The target is an FHA domain-containing protein from unclassified Acidobacteriota, and the sequence may be one domain of it.

Target sequence: MSPDPAAPAATLVAVTVEAKRALGGASAARITRFPFKVGRESRLSAAAEARARESRLGLLPELNDLYLLEPQWSDLMRISREHFTIEYDGRQFWLVDRHSACGTIVGSQQVGGNRRGGRVLLRPGDTIAVGPPYSEYVFRFEVAAAR

Starting minibinder: DDDDRRRDRLVLVLDPDLTIRIINGRGEQVARYRIDPRILARGEFDEQFEVENPVPRHRVRLAMSPNGYDIEVDVRPRNDGDEADVRLRIRRLN

Computed backbone of the complex, before any changes:
């Protein structure tokens, strides 16, 4: 007997090849809790490894629930280390910007960028383009049907 | 002192393929951005990015009068200096 989580089961599905690469080659990432924190993995390997080690030892909380990868050849990062959260208030989902540098586009609505923050309603089936206009990192937000 | 300040100066270089390179006073590339041509059609672009090879705070500008663009890059260190925010502004000169 284990209680089920109250929150709906949800998934970020990679739409673009670049989003799939950002998931390390996976086609989707399960949303395991709300709030669900998403951000970039650091390329400074010593710092990323140190944070991962300290989190596993319980010394620091995880910066993200999902870490997205950016290619090594890109010097200007489109995904911030603390980019957005997905939140569920018991009725609606929200994408909340974590003062990201480039922001996010949900459907056709831009949220965040230039560290300004903000939030936008997130509906099942919406696309999420992480980064500046014309961002190649496109996901789709999927929610399992309620019972 | 004065030489150290000159060494921290940033230079913006625009390559023929529309790649912006930002070079420090030691000749090291600290950032690179390829301009999406659709952005140039908008007449103004103002976005912020992160880089993991930061330099001291500077503002670097390249104005290209005959072909009509003013490009400005503003670099600000973040966190403990391991990263910086880079704000890239491109404006059409009319």

All structures and binding outcomes below are computed predictions; none has been measured.

## Round 1

Q: A variant replaces the parent, the best design so far, only if its predicted binding improves. Does E50Q/E83K qualify?

A: It doesn't; predicted binding drops sharply. In the parent, binder E50 on strand 4 forms salt bridges with target R40 and R115, and binder E83 on strand 7 with target R40 and R81. The variant cannot be placed confidently. Removing both acids and adding a lysine probably suits these arginines poorly, though neither substitution is tested alone.

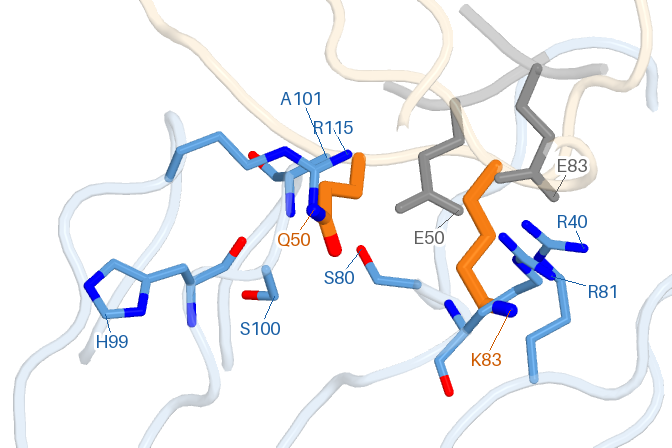
E50Q/E83K overlaid on the parent's pose near target R40, R81 and R115, with old side chains gray, new ones orange and target residues blue. Throughout, dashed lines are the polar contacts of just the one model drawn; the text counts only contacts that most of the models share.

## Round 2

Q: Is E50R predicted to bind worse than the parent?

A: Yes, it is worse. Besides its salt bridges, binder E50 hydrogen-bonds to target S80 and the backbone of R81, and pairs backbones with target M77. With arginine here, no reliable pose emerges, plausibly because a positive charge now faces a positive site.

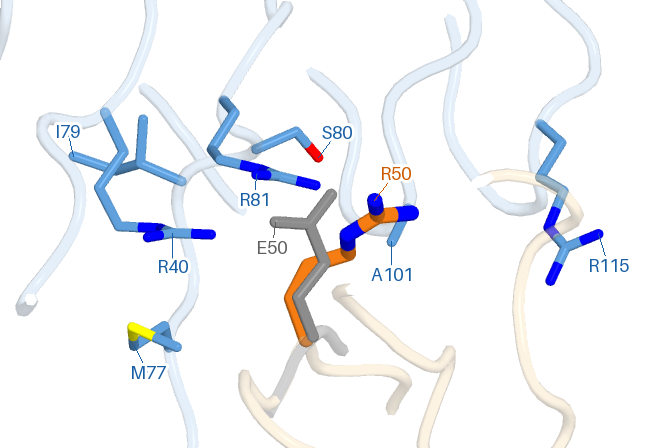
E50R with target R40, S80, R81 and R115.

## Round 3

Q: Would Q48V be a stronger or a weaker candidate?

A: Stronger, by prediction. Binder Q48 on strand 4 only grazes target A101, C102, N114 and R115, whereas valine packs against A101 and N114. A compact nonpolar side chain that favors strands seems to fit better. Q48V joins the parent.

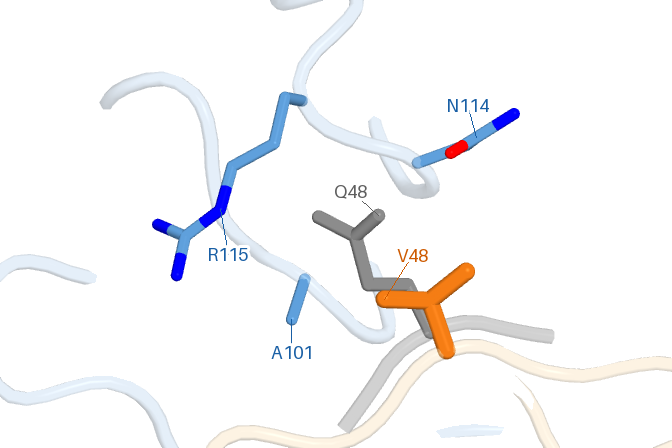
Q48V beside target A101, N114 and R115.

## Round 4

Q: Does E50I/E52V qualify as a predicted improvement?

A: It doesn't; modelled binding falls steeply. Binder E52, in the loop after strand 4, forms a salt bridge with target R40 and hydrogen-bonds to target S42 and the backbones of R43 and L44. Nonpolar side chains cannot supply these bonds or the salt bridges of binder E50, which may be why the variant has no dependable pose.

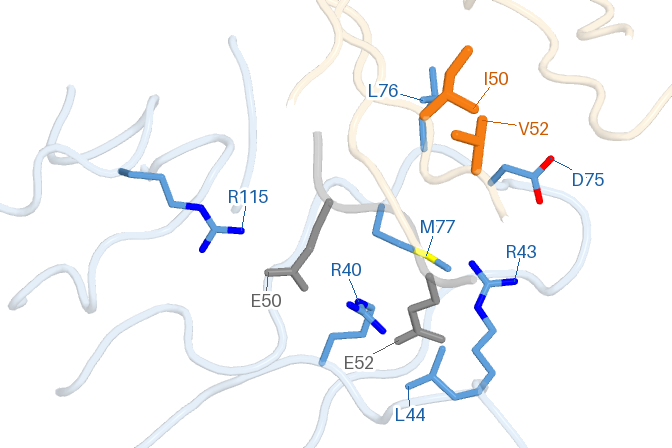
E50I/E52V overlaid on the parent's pose near target R40, R43, L44 and R115.

## Round 5

Q: Does the model put Y33F/E50R/E52P below the parent?

A: Yes, far below. The parent's Y33, on strand 3, rests against target L76, while its E50 and E52 both engage target R40. The variant's position is uncertain. E50R is already unfavorable alone, and proline removes another acid and constrains the backbone, but the three effects cannot be separated.

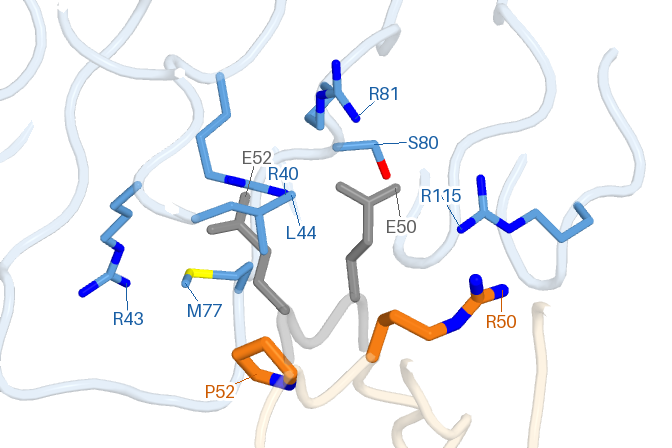
E50R/E52P overlaid on the parent's pose near target R40, R43, R81 and R115.

## Round 6

Q: Does N53D make a stronger or a weaker candidate?

A: Neither; its predicted binding is about the same. Binder loop residue N53 merely brushes target L44, and aspartate makes no lasting contact. An extra acid apparently adds little without a partner. The parent stays.

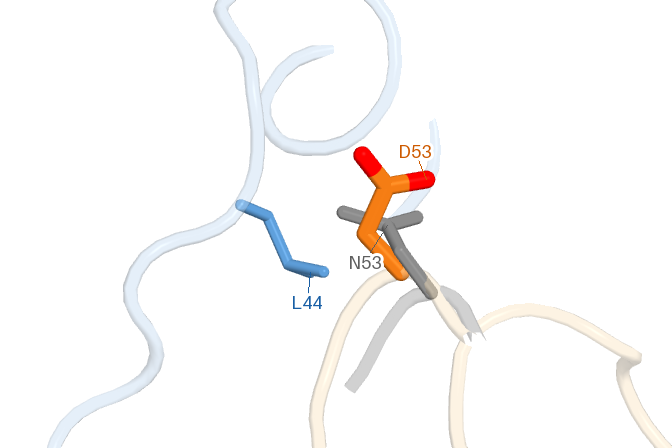
N53D near target L44.

## Round 7

Q: If only predicted gains count, does D85E make the cut?

A: It doesn't; predicted binding goes down. Either acid at this strand 7 position forms a salt bridge with target R115. Elsewhere, binder V48 loses target N114, binder F49 loses target C102, and binder E50 loses its bond to the target R81 backbone. New contacts appear too, including salt bridges to target R51 and R81. The longer side chain may shift the fit, but the contacts do not clearly explain the decline.

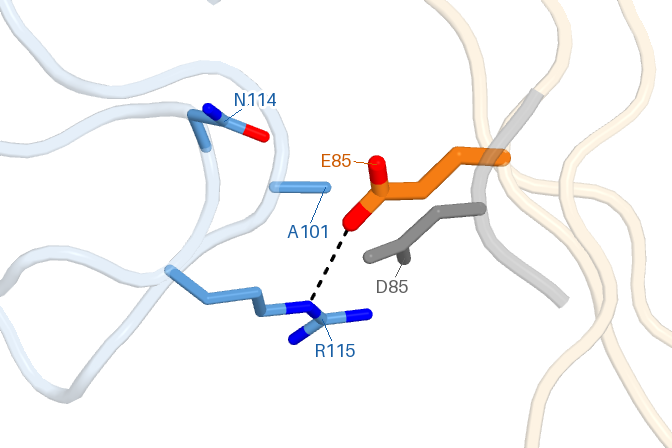
D85E with target A101, N114 and R115.

## Round 8

Q: Is F49M/E52D/P66V expected to bind worse than the parent?

A: No, it is predicted to be far better. On strand 4, binder M49 keeps phenylalanine's packing against target L76 and R78 and trades C102 for M77. Binder D52 retains the salt bridge to target R40 and adds one to R81, while giving up hydrogen bonds to S42 and the L44 backbone. Binder position 66, on strand 5, has no stable target contact before or after.

Elsewhere, binder R32 gains a backbone pairing with target D75, while binder V48 loses its packing. A flexible methionine and a shorter acid may let the binder settle more closely, and replacing proline may help its sheet, but no substitution can be credited alone. All three carry forward.

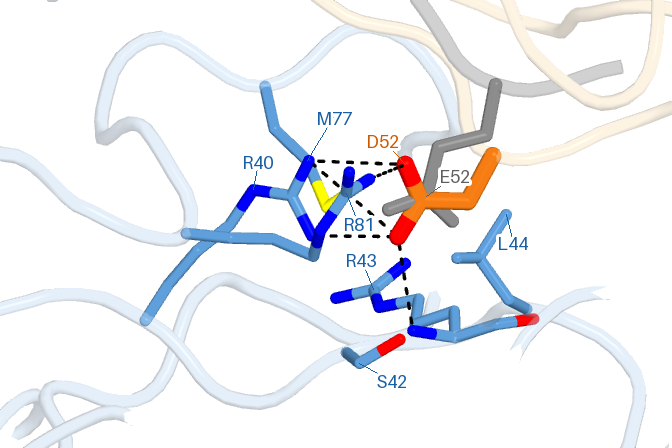
E52D among target R40, S42, R43, L44, M77 and R81.

## Round 9

Q: Would V51L/L88I be a stronger or a weaker binder?

A: Stronger, the model suggests. On strand 4, binder V51 touches target D75, and the longer leucine also reaches L76. On strand 7, binder L88 has no persistent target contact, but isoleucine packs against L76 too. Better burial of this target leucine is a likely reason, even though binder Q29 loses a hydrogen bond to target D75. Both substitutions enter the parent.

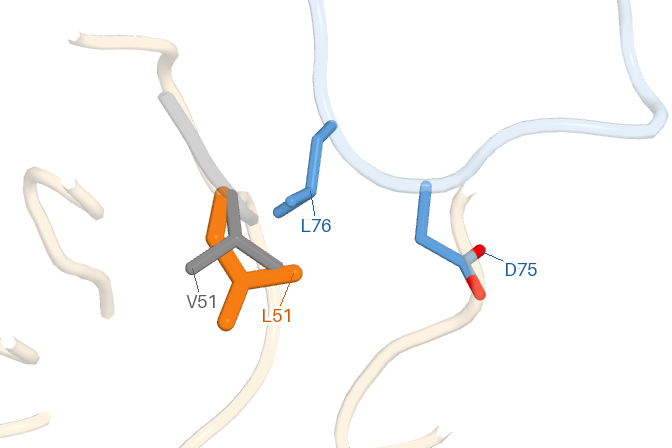
V51L beside target D75 and L76.

## Round 10

Q: Does E50K earn a place by improving predicted binding?

A: It doesn't; predicted binding goes down a long way, and the model finds no convincing pose. Like arginine, lysine reverses the charge that pairs with target R40 and R115. The improvements elsewhere evidently do not make binder E50 dispensable.

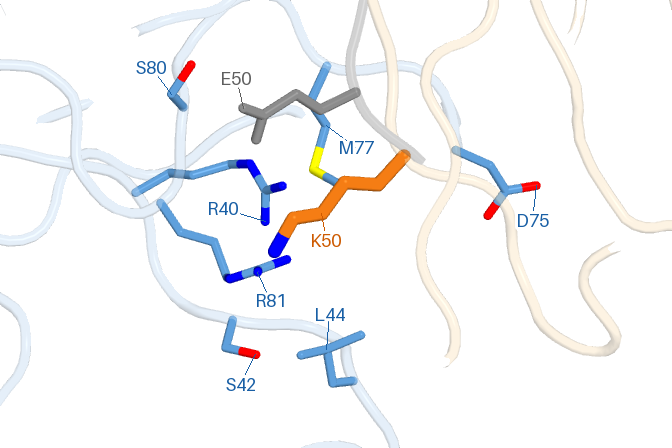
E50K overlaid on the parent's pose near target R40, M77, S80 and R81.

## Round 11

Q: Is E47R/E50R/E83D a worse binder than the parent in the model?

A: Yes, much worse. Binder E47 on strand 4 forms a salt bridge with target R78 and packs against P132, while binder E83 pairs with target R81. The variant has no trustworthy pose. Reversing the charges at binder positions 47 and 50 probably causes repulsion, and any effect of the conservative E83D is hidden.

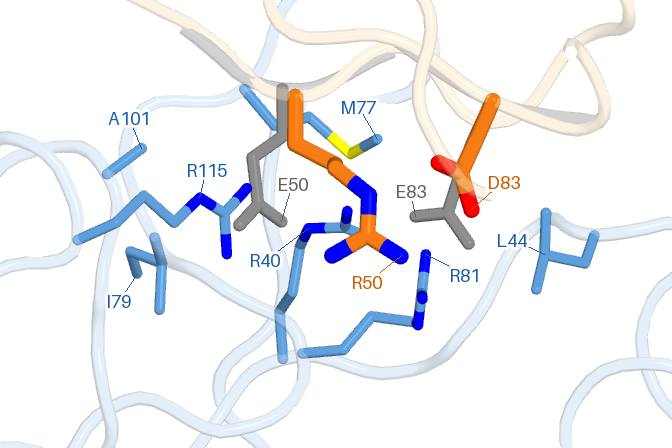
E50R/E83D overlaid on the parent's pose near target R40, R81 and R115.

## Round 12

Q: Should A31I/E50S be a stronger or a weaker candidate?

A: Much weaker, according to the prediction. On strand 3, binder I31 packs against target L76, which alanine hardly reaches. Binder S50 keeps the backbone pairing with target M77 and hydrogen-bonds to R40, but loses the salt bridges and the bonds to S80 and R81. A short, neutral side chain seems a poor replacement for glutamate, although the effect of A31I alone is unknown.

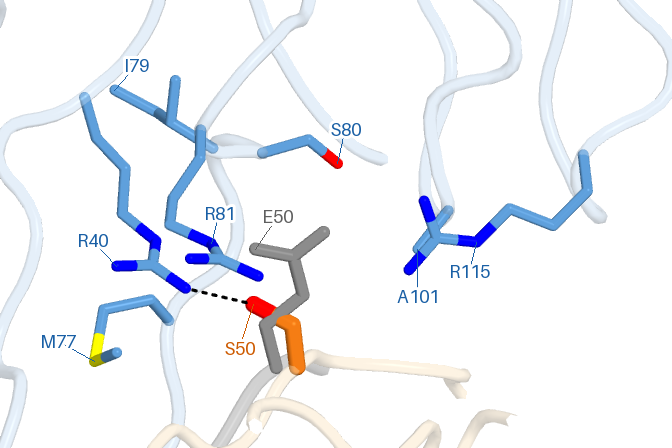
E50S with target R40, M77, S80, R81 and R115.

## Round 13

Q: Does F45L/R78N qualify as a gain in predicted binding?

A: It doesn't; the predicted loss is large. Binder F45 on strand 4 only skims target R78. The binder's own R78, on strand 6, packs against target R115 despite their like charges. Neither replacement holds a target contact. Binder D52 also loses its salt bridge to target R81, while binder N53 gains contacts with target residues 43 to 45. Lost packing or a disturbed binder fold may outweigh the relief of repulsion, but the contacts leave the size of the drop unexplained.

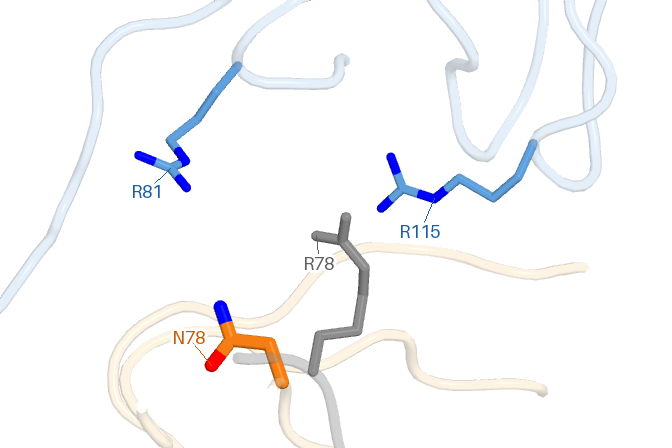
Binder R78N near target R81 and R115.

## Round 14

Q: Is Q29H/E50Y/R78D predicted to be worse than the parent?

A: Yes, by a wide margin. Binder Y50 packs broadly against target residues 77 to 80, A101 and C102, and hydrogen-bonds to the backbones of the last two, but it forfeits glutamate's salt bridges. Binder D78 makes no steady contact, even with the oppositely charged target R115. In a binder loop, H29 loses glutamine's faint touch on target D75. Extra packing appears unable to offset these combined losses.

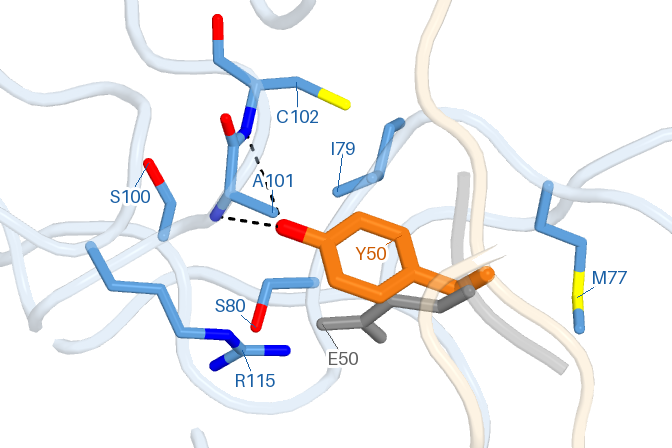
E50Y among target M77, I79, S80, A101, C102 and R115.

## Round 15

Q: Would Y33F be a stronger or a weaker candidate for binding?

A: Weaker, as modelled. Both rings at binder position 33 pack against target L76, but only tyrosine hydrogen-bonds to target R78. Since the substitution removes just the hydroxyl, that bond is the likely difference. The parent keeps Y33.

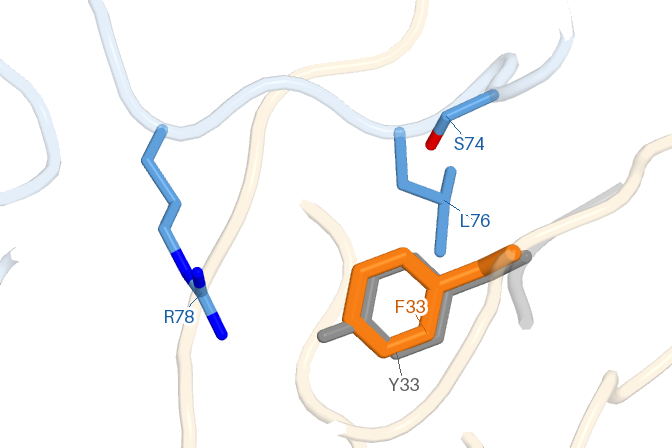
Y33F with target S74, L76 and R78.

## What the predictions favor

The best design is the one from round 9, carrying Q48V/F49M/V51L/E52D/P66V/L88I. It has a confidently modelled interface and is predicted to bind far better than the start.

Final sequence: DDDDRRRDRLVLVLDPDLTIRIINGRGEQVARYRIDPRILARGEFDEVMELDNPVPRHRVRLAMSVNGYDIEVDVRPRNDGDEADVRIRIRRLN

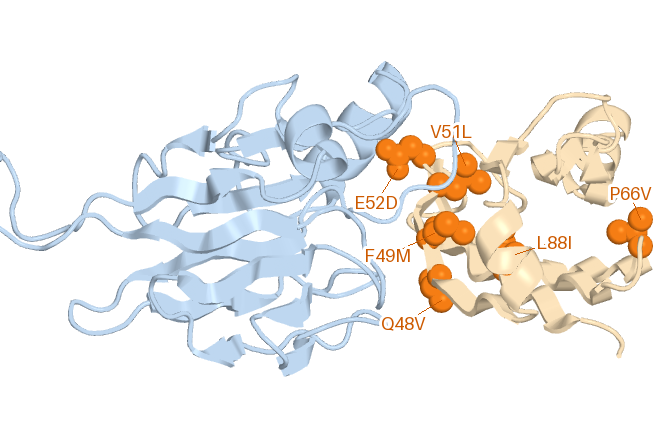
The final complex, with the target pale blue, the binder pale orange and side chains that differ from the start as orange spheres.

The predictions favor acids placed against the target's arginines. The clearest case is binder E50, which bridges target R40 and R115 while its backbone pairs with M77. Every variant that replaces it fares worse, though only arginine and lysine are tested alone. Around it, binder D52 meets target R40 and R81, binder E47 meets target R78, binder E83 meets target R81, and binder D85 meets target R115. Length and placement seem to matter, since aspartate beats glutamate at binder position 85 and an acid at 53 adds nothing.

They also favor nonpolar packing around target L76, supplied by binder M49, L51, V86, I88 and the ring of Y33, whose hydroxyl reaches target R78. Valine is preferred to glutamine at binder position 48, although its early packing does not persist.

The changes to avoid, on these predictions, are positive charge at binder position 50, trading the interface acids for neutral side chains, and removing the Y33 hydroxyl. Replacing binder R78 also calls for caution: it sits beside a like charge, yet both variants that change it, each with other substitutions, are predicted to be far worse.